# Designing an antibody Fv against a DUF2185 protein

The target is a DUF2185 domain-containing protein from Nocardioides bruguierae.

Target sequence: MDEEHGAETDPRTDPRTGAGLGVSVSRRVHEGERPGYVVRDEPLGPHDSGWQLLVGDETPAELDDPFAIAVLPLAEVARRWPALAAVLRDGPLGGEWVRDAASGRYVPRPGEA

Starting Fv, numbered sequentially along each chain: VH: EVQLVESGGGLIQPGGSLRLSCVVSGFTFRLSYLSWIRQAPGKGLEWVSVIYGGGSTKYADSVKGRFTISRDSSQNTLYLQMNSLRAEDTAVYYCARYHLGTMAWGQGTLVTVSS VL: DIQMTQSPSPLSASVGDRVTITCQASQDISNYLNWYQQKPGKAPKLLIHDASYLAAGVPSRFSGSGSGTDFTFTISSLQPEDIATYYCQQGYTSVYTFGGGTKVEIK

Modelled complex:
């Protein structure tokens, strides 16, 4: 049987995500820096989890780069950073969380939107 | 749901000015790439301008020096200031958000530039 | 800027026909290519995203394929309600560019 059934290397369809959901991440998070700022937006398409992760101190230049947005599988995000598990499970749409340096926990903040 | 709602269109004489607004919800405004796209009557879609997450902007050659894109994150509002308007600027103007291979559009606002 | 060349334009077909529209990008855009349907007086409606993925609520008679520079959009059996103009759009860069459009008419 041919295993090439339309699965592509696109992270939005990566089998490692389970449901094929992608998390939008800054370049620095994609390259391995720990997330310090987490946002949950409404998903825009079927492969968008709605989650976005930043380190939290990205410069304007870093955010203006047209290639600054990268994608990680949701399952990989959950595995790589277990401290996010509660937020990813329970965090409401429109929520924002910041990593507290002292506790290592992600705490809610008032929305800036 | 992701929503974008344009307003501010209308009838204006050549040489005039007009400011379009786009109020958004359902996504984090300050992290988003937001665009204006227009469509002249009976014509195709034309990209007009973009503002990036860090605040940098780009413009189509046809509008450079006359149009200014800006945003107010505290009000979740994107703006297009249009100056020195010409008949060829007559179009429906859409605001749009691009995210992960998908674009969300507003319903558009009509700008008519005519004597 | 990435230029998108769309053909044919216009296109006339009969109800029940298979309709094929092509779009060619001036550089490799991977699968970051969307297809939109636009009826007069309405905003464009997303039909296909990322070359081949059907948007929610879109009938299965619509499909897309391709990657790199060459993309195809197909209506397997044209219906009267499919009279519209169809656009491809690259999403590889944030300076989004569109094909010139294909007006599909019933003959």
């Amino acid at each position: 049987m041919d295993e090439e059934h339309g699965a592509e290397t696109d992270p939005r369809t990566d089998p490692r995500t389970g449901a094929g959901l992608g998390v939008s991440v800054s370049r620095r998070v994609h390259e391995g820096e720990r997330p310090g700022y987490v946002v949950r937006d409404e998903p825009l398409g079927p492969h968008d989890s709605g989650w976005q992760l930043l380190v939290g101190d990205e410069t304007p230049a870093e955010l203006d780069d047209p290639f600054a947005i990268a994608v990680l599988p949701l399952a990989e995000v959950a595995r790589r950073w277990p401290a996010l598990a509660a937020v990813l499970r329970d965090g409401p749409l429109g929520g924002e969380w910041v990593r507290d340096a002292a506790s290592g926990r992600y705490v809610p903040r008032p929305g800036e939107a | 749901e992701v929503q974008l709602v344009e307003s501010g269109g209308g009838l204006i004489q050549p040489g005039g000015s007009l400011r379009l607004s786009c109020v958004v919800s359902g996504f984090t405004f300050r992290l988003s790439y937001l665009s204006w796209i227009r469509q002249a009557p009976g014509k195709g879609l034309e990209w007009v301008s973009v503002i990036y997450g860090g605040g940098s902007t780009k413009y189509a050659d046809s509008v450079k020096g006359r149009f200014t894109i800006s945003r107010d994150s505290s009000q979740n509002t994107l703006y297009l200031q249009m100056n020195s308007l010409r008949a060829e600027d007559t179009a429906v103007y859409y605001c749009a958000r691009y995210h992960l291979g998908t674009m969300a559009w507003g319903q558009g606002t009509l700008v008519t530039v005519s004597s | 800027d990435i230029q998108m060349t769309q053909s044919p334009s216009p296109l006339s077909a009969s109800v029940g026909d298979r309709v094929t529209i092509t779009c060619q990008a001036s550089q490799d855009i991977s699968n970051y290519l969307n297809w939109y349907q636009q009826k007069p007086g309405k905003a464009p409606k997303l039909l296909i995203h990322d070359a081949s993925y059907l948007a929610a609520g879109v009938p299965s008679r619509f499909s897309g394929s391709g990657s790199g520079t060459d993309f195809t959009f197909t209506i397997s059996s044209l219906q009267p309600e499919d009279i519209a103009t169809y656009y491809c759009q690259q999403g590889y860069t944030s300076v989004y560019t569109f094909g010139g459009g294909t007006k599909v008419e019933i003959k």

Every structure and outcome here is a computational prediction, and none comes from an experiment.

## Design 1

How does heavy-chain F27Y/R30G alter recognition of the target?

Prediction: Recognition worsens sharply, so the starting Fv remains the incumbent.

In CDR-H1, F27 rests against target D41, while R30 lies against target Y37, near the like-charged R109. The mutant has no reliable pose, and the two mutations cannot be judged separately.

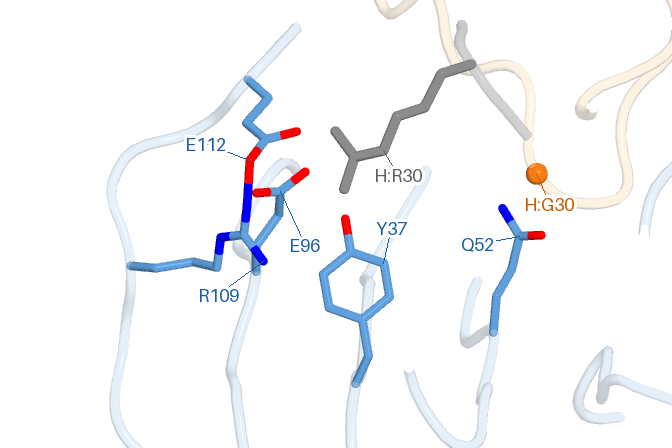
Heavy-chain R30G, overlaid on the incumbent's pose near target Y37, E96 and R109, with the old side chain gray, the new orange and target residues blue. Throughout, dashed lines are the polar contacts of just the one model drawn; the description keeps to bonds found in a majority of the models.

## Design 2

Would you regret ordering heavy-chain G53A/L100Q/T102M?

Prediction: No, binding improves, and this becomes the incumbent.

In CDR-H3, L100 only leans on target D48, whereas Q100 hydrogen-bonds to D48 and S24 and touches V71. An amide plausibly suits this polar spot better than leucine. M102 keeps threonine's contact with target L44 and also reaches G45. Position 53 still just grazes target L63 and D64, and heavy-chain V2 loses a backbone hydrogen bond to target E42. No single mutation can claim the gain.

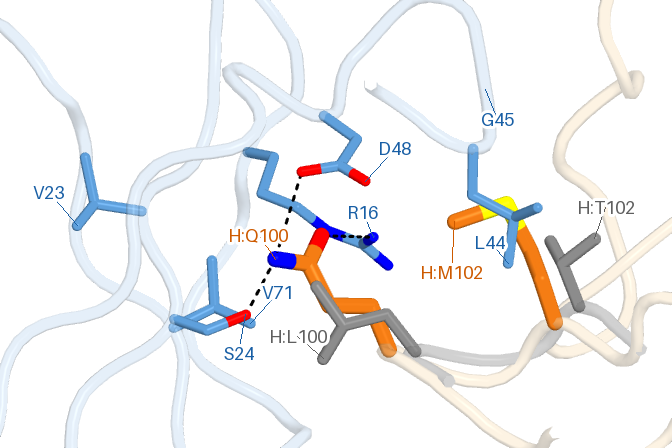
Heavy-chain L100Q/T102M with target S24, L44, G45, D48 and V71.

## Design 3

Does heavy-chain G26R/H99T/Q100H increase binding, decrease it or leave it unchanged?

Prediction: Binding decreases, and the incumbent stays.

G26 forms a backbone-to-backbone hydrogen bond with target E42, but R26 makes no lasting contact. T99 stays against target L44 while exchanging histidine's hydrogen bond to D48 for one to S24. H100 keeps glutamine's partners. The lost bonds may outweigh the new contacts heavy-chain L31 makes with target S24, V25 and Q52.

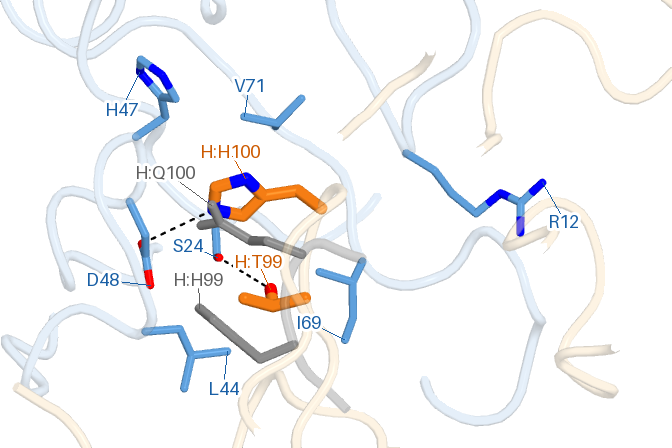
Heavy-chain H99T/Q100H with target S24, L44, D48 and V71.

## Design 4

How does heavy-chain F27K alter recognition?

Prediction: Recognition worsens sharply, and the incumbent stays.

Instead of resting on target D41, K27 bonds to it through its backbone, reaches G94 and forms a salt bridge with E96. However, the pose shifts. Heavy-chain E1 and G26 lose their hydrogen bonds to target E42, and T28 loses one to D41. The phenylalanine ring probably holds CDR-H1 in shape, a role the new salt bridge cannot replace.

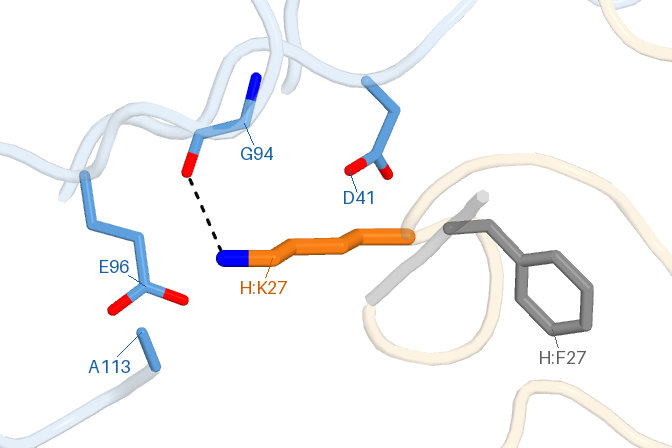
Heavy-chain F27K with target D41, G94 and E96.

## Design 5

Would you regret ordering heavy-chain G54H/Q100N with light-chain Y53L?

Prediction: Probably; binding gets much worse, and the incumbent stays.

The backbone of G54, in CDR-H2, hydrogen-bonds to target D64, and Q100 bonds to target S24 and D48. Light-chain Y53 has no stable contact here. The mutant yields no dependable pose. Histidine may crowd the turn, or the shorter asparagine may fall short of its partners.

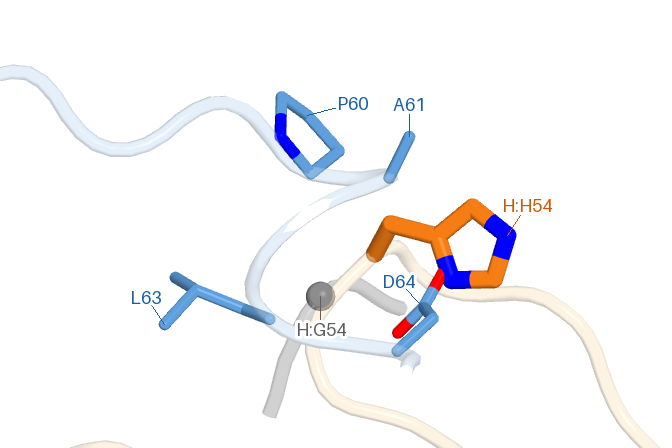
Heavy-chain G54H, overlaid on the incumbent's pose near target P60, L63 and D64.

## Design 6

Does heavy-chain F27E increase binding, decrease it or leave it unchanged?

Prediction: Binding decreases greatly, and the incumbent stays.

A carboxylate replaces the ring beside target D41, and no credible pose emerges. Repulsion may contribute, but lysine also fares badly, so loss of the hydrophobic ring is the likelier common cause.

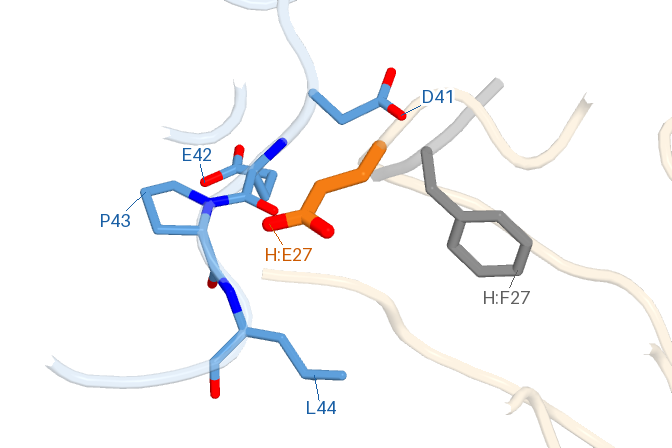
Heavy-chain F27E, overlaid on the incumbent's pose near target D41, E42 and L44.

## Design 7

How does heavy-chain S56I with light-chain Y92I alter recognition?

Prediction: Recognition worsens, and the incumbent stays.

The S56 hydroxyl hydrogen-bonds to target D64. Isoleucine keeps the contact but can bond only through its backbone. In CDR-L3, Y92 makes a backbone hydrogen bond to target R12, whereas I92 merely brushes R12 and F67. Either loss could account for the decline.

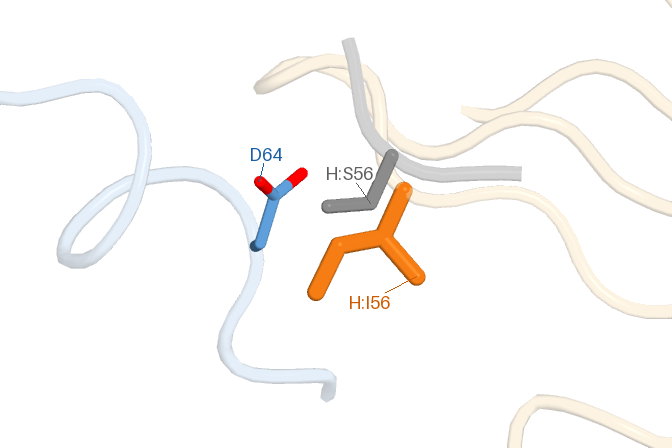
Heavy-chain S56I with target D64.

## Design 8

Would you regret ordering heavy-chain G55A with light-chain G91D?

Prediction: Probably; binding gets much worse, and the incumbent stays.

G55 makes a backbone hydrogen bond to target D64, and G91 lightly touches target R12. The mutant cannot be placed with confidence. Glycine permits backbone angles that other residues resist, so either loop may be distorted.

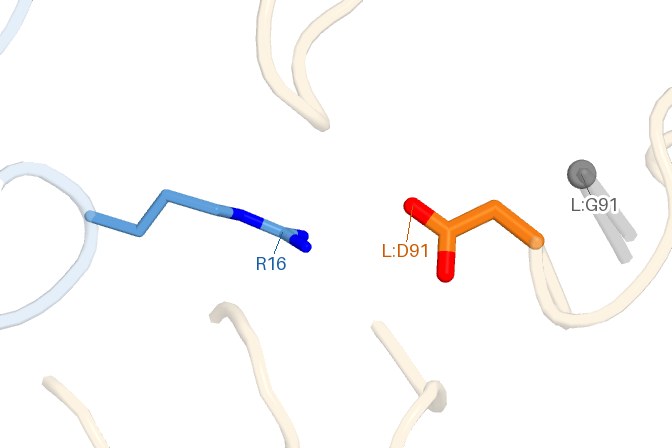
Light-chain G91D with target R16.

## Design 9

Does heavy-chain Y52G/Y98K/M102T increase binding, decrease it or leave it unchanged?

Prediction: Binding is about unchanged, and the incumbent stays.

Position 52 gives up most of its contact with target D64, and position 102 most of its hold on L44 and G45. Position 98 has no steady partner either way. Heavy-chain Q100 loses its bond to target D48, but A53 gains a backbone bond to D64, and T28 and L31 meet target V39. Gains and losses may cancel.

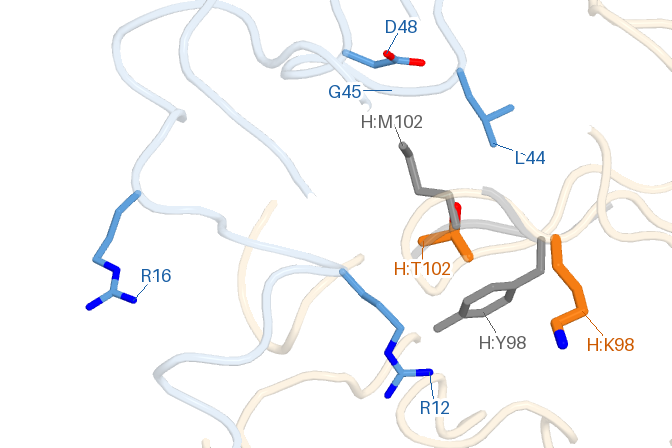
Heavy-chain Y98K/M102T with target R12, R16, L44, G45 and D48.

## Design 10

How does heavy-chain L34M with light-chain A55M alter recognition?

Prediction: Recognition improves, and this becomes the incumbent.

Neither original residue has a stable target contact. M34 still has none, and M55, in CDR-L2, only skims target L44 and G45. Light-chain Y53 gains a hydrogen bond to target D14, while Y32 loses contact with target R12. Heavy-chain R30 is no longer close to target R109. The benefit may be indirect, through packing within the Fv.

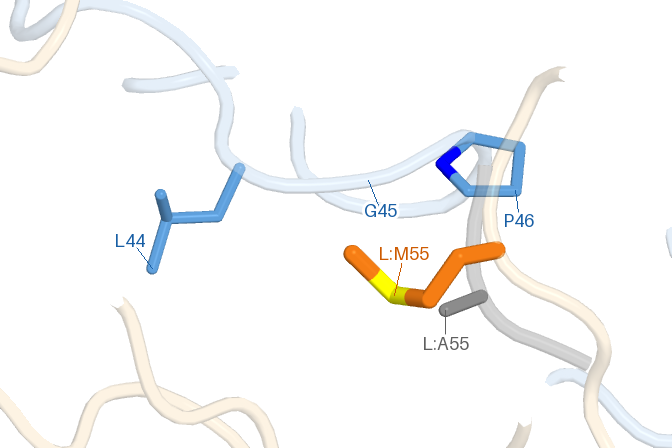
Light-chain A55M with target L44, G45 and P46.

## Design 11

Would you regret ordering heavy-chain G54L/Y98D with light-chain D50G?

Prediction: Probably; binding gets much worse, and the incumbent stays.

Of these three positions, only G54 has a steady target contact, its backbone bond to D64. No trustworthy pose results. The echo of G54H suggests this turn dislikes bulk, although neither design isolates the position.

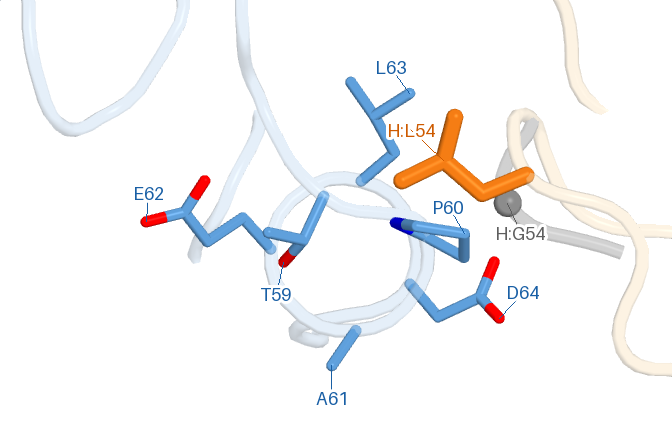
Heavy-chain G54L, overlaid on the incumbent's pose near target P60, L63 and D64.

## Design 12

Does heavy-chain R30S/M102G with light-chain L54F increase binding, decrease it or leave it unchanged?

Prediction: Binding decreases, and the incumbent stays.

R30 here lies along target Y37, hydrogen-bonds to it and forms a salt bridge with E96. The short serine does none of this. G102 retains only a trace of methionine's contact with the target's L44 loop, and light-chain position 54 grazes target P46 either way. Light-chain Y53 trades its bond to target D14 for contact with H47. Trimming two long side chains is the likely cost.

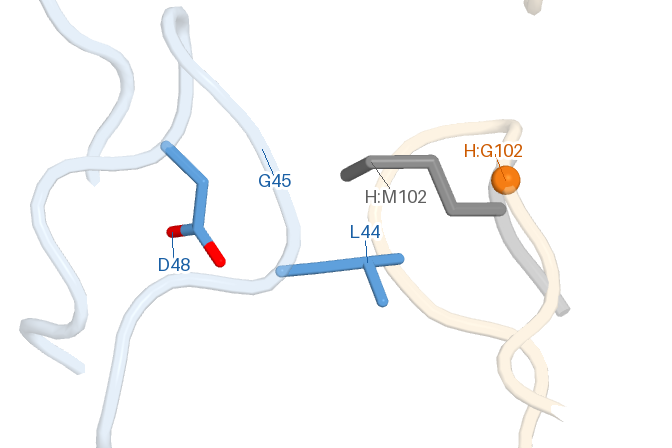
Heavy-chain M102G with target L44, G45 and D48.

## Design 13

How does light-chain T93L alter recognition?

Prediction: Recognition is essentially unchanged, and the incumbent stays.

In CDR-L3, T93 has no stable contact, and leucine only just reaches target P66. Heavy-chain R30 again sits near target R109. Position 93 seems too peripheral for the added hydrophobic surface to matter.

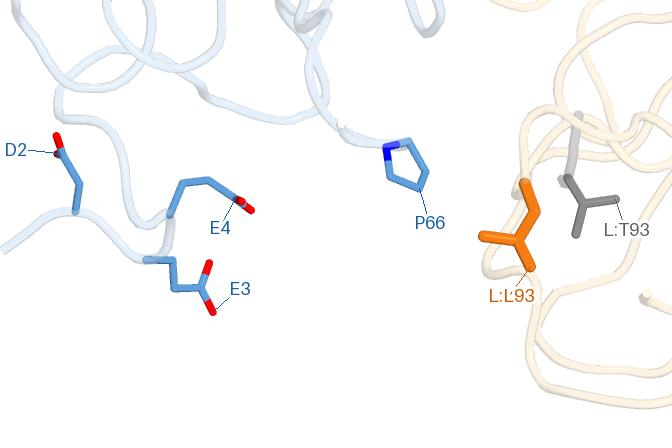
Light-chain T93L with target D2, E3, E4 and P66.

## Design 14

Would you regret ordering heavy-chain Y33L?

Prediction: No, binding improves, and this becomes the incumbent.

In CDR-H1, Y33 only brushes target L63, D65, A68 and I69, and L33 has no steady contact at all. Light-chain Y53 loses its bond to target D14, and heavy-chain R30 is close to target R109. These contacts do not explain the gain, though a smaller side chain might let the loops settle better.

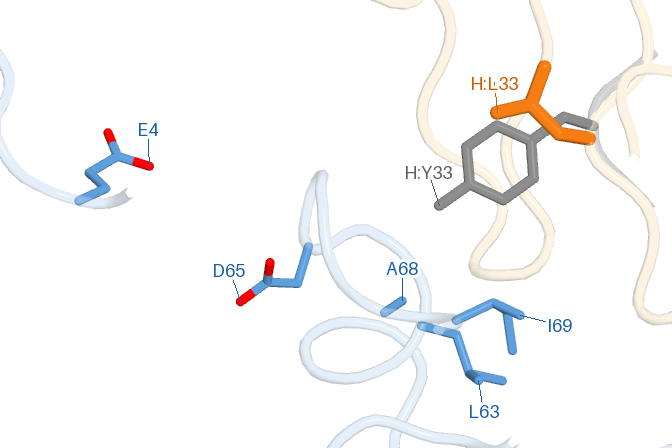
Heavy-chain Y33L with target L63, D65, A68 and I69.

## Design 15

Does light-chain Y32D increase binding, decrease it or leave it unchanged?

Prediction: Binding is about unchanged, and the incumbent stays.

In CDR-L1, Y32 hydrogen-bonds to target D10 and rests against D10 and R12. Aspartate bonds to target H5 instead, which light-chain Y92 now also touches. The target's N-terminal stretch appears to accommodate either arrangement.

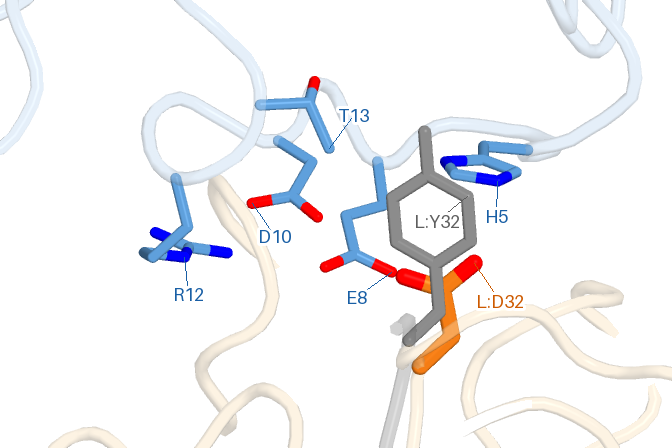
Light-chain Y32D with target H5, D10 and R12.

## The best design

Design 14 is the best overall, carrying heavy-chain Y33L/L34M/G53A/L100Q/T102M and light-chain A55M. It is predicted to bind far better than the starting Fv, with moderate confidence in the modelled interface.

Final sequence: VH: EVQLVESGGGLIQPGGSLRLSCVVSGFTFRLSLMSWIRQAPGKGLEWVSVIYAGGSTKYADSVKGRFTISRDSSQNTLYLQMNSLRAEDTAVYYCARYHQGMMAWGQGTLVTVSS VL: DIQMTQSPSPLSASVGDRVTITCQASQDISNYLNWYQQKPGKAPKLLIHDASYLMAGVPSRFSGSGSGTDFTFTISSLQPEDIATYYCQQGYTSVYTFGGGTKVEIK

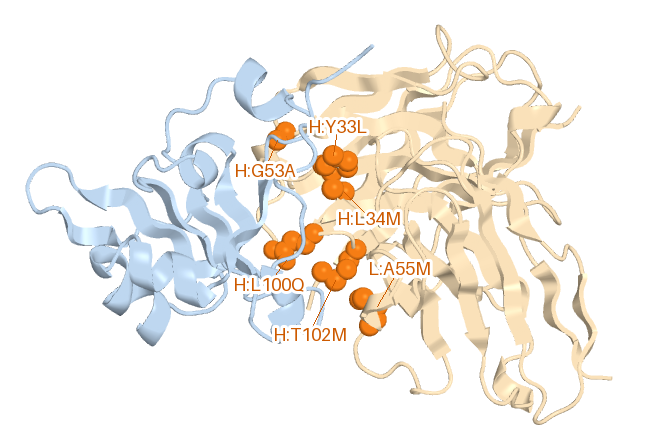
The final complex, with the target pale blue, the binder pale orange and side chains that differ from the start as orange spheres.

## What this target wants

The predictions favor an interface carried mainly by the heavy chain. At target D41 and E42, they favor a CDR-H1 that keeps G26 and T28 for hydrogen bonding and the hydrophobic ring of F27, with heavy-chain R97 supplying a salt bridge to D41. Long, polar R30 appears to suit target Y37 despite nearby R109.

At target D64, they favor the small CDR-H2 residues G54, G55 and S56, which offer backbone and hydroxyl hydrogen bonds. In CDR-H3, H99 bonds to target D48, and the amide of Q100 reaches target R16, S24 and D48. M102 provides nonpolar cover for target L44, although a design with threonine there does about as well. Leucine is preferred to tyrosine at heavy-chain 33.

On the light chain, the backbones of G91 and Y92 engage target R12, while positions 32 and 93 tolerate the mutations tried.

The clearest thing to avoid is a charge at heavy-chain 27. On evidence from combined mutations only, the predictions also discourage enlarging the interface glycines, shortening heavy-chain R30 or removing the hydroxyl of heavy-chain S56.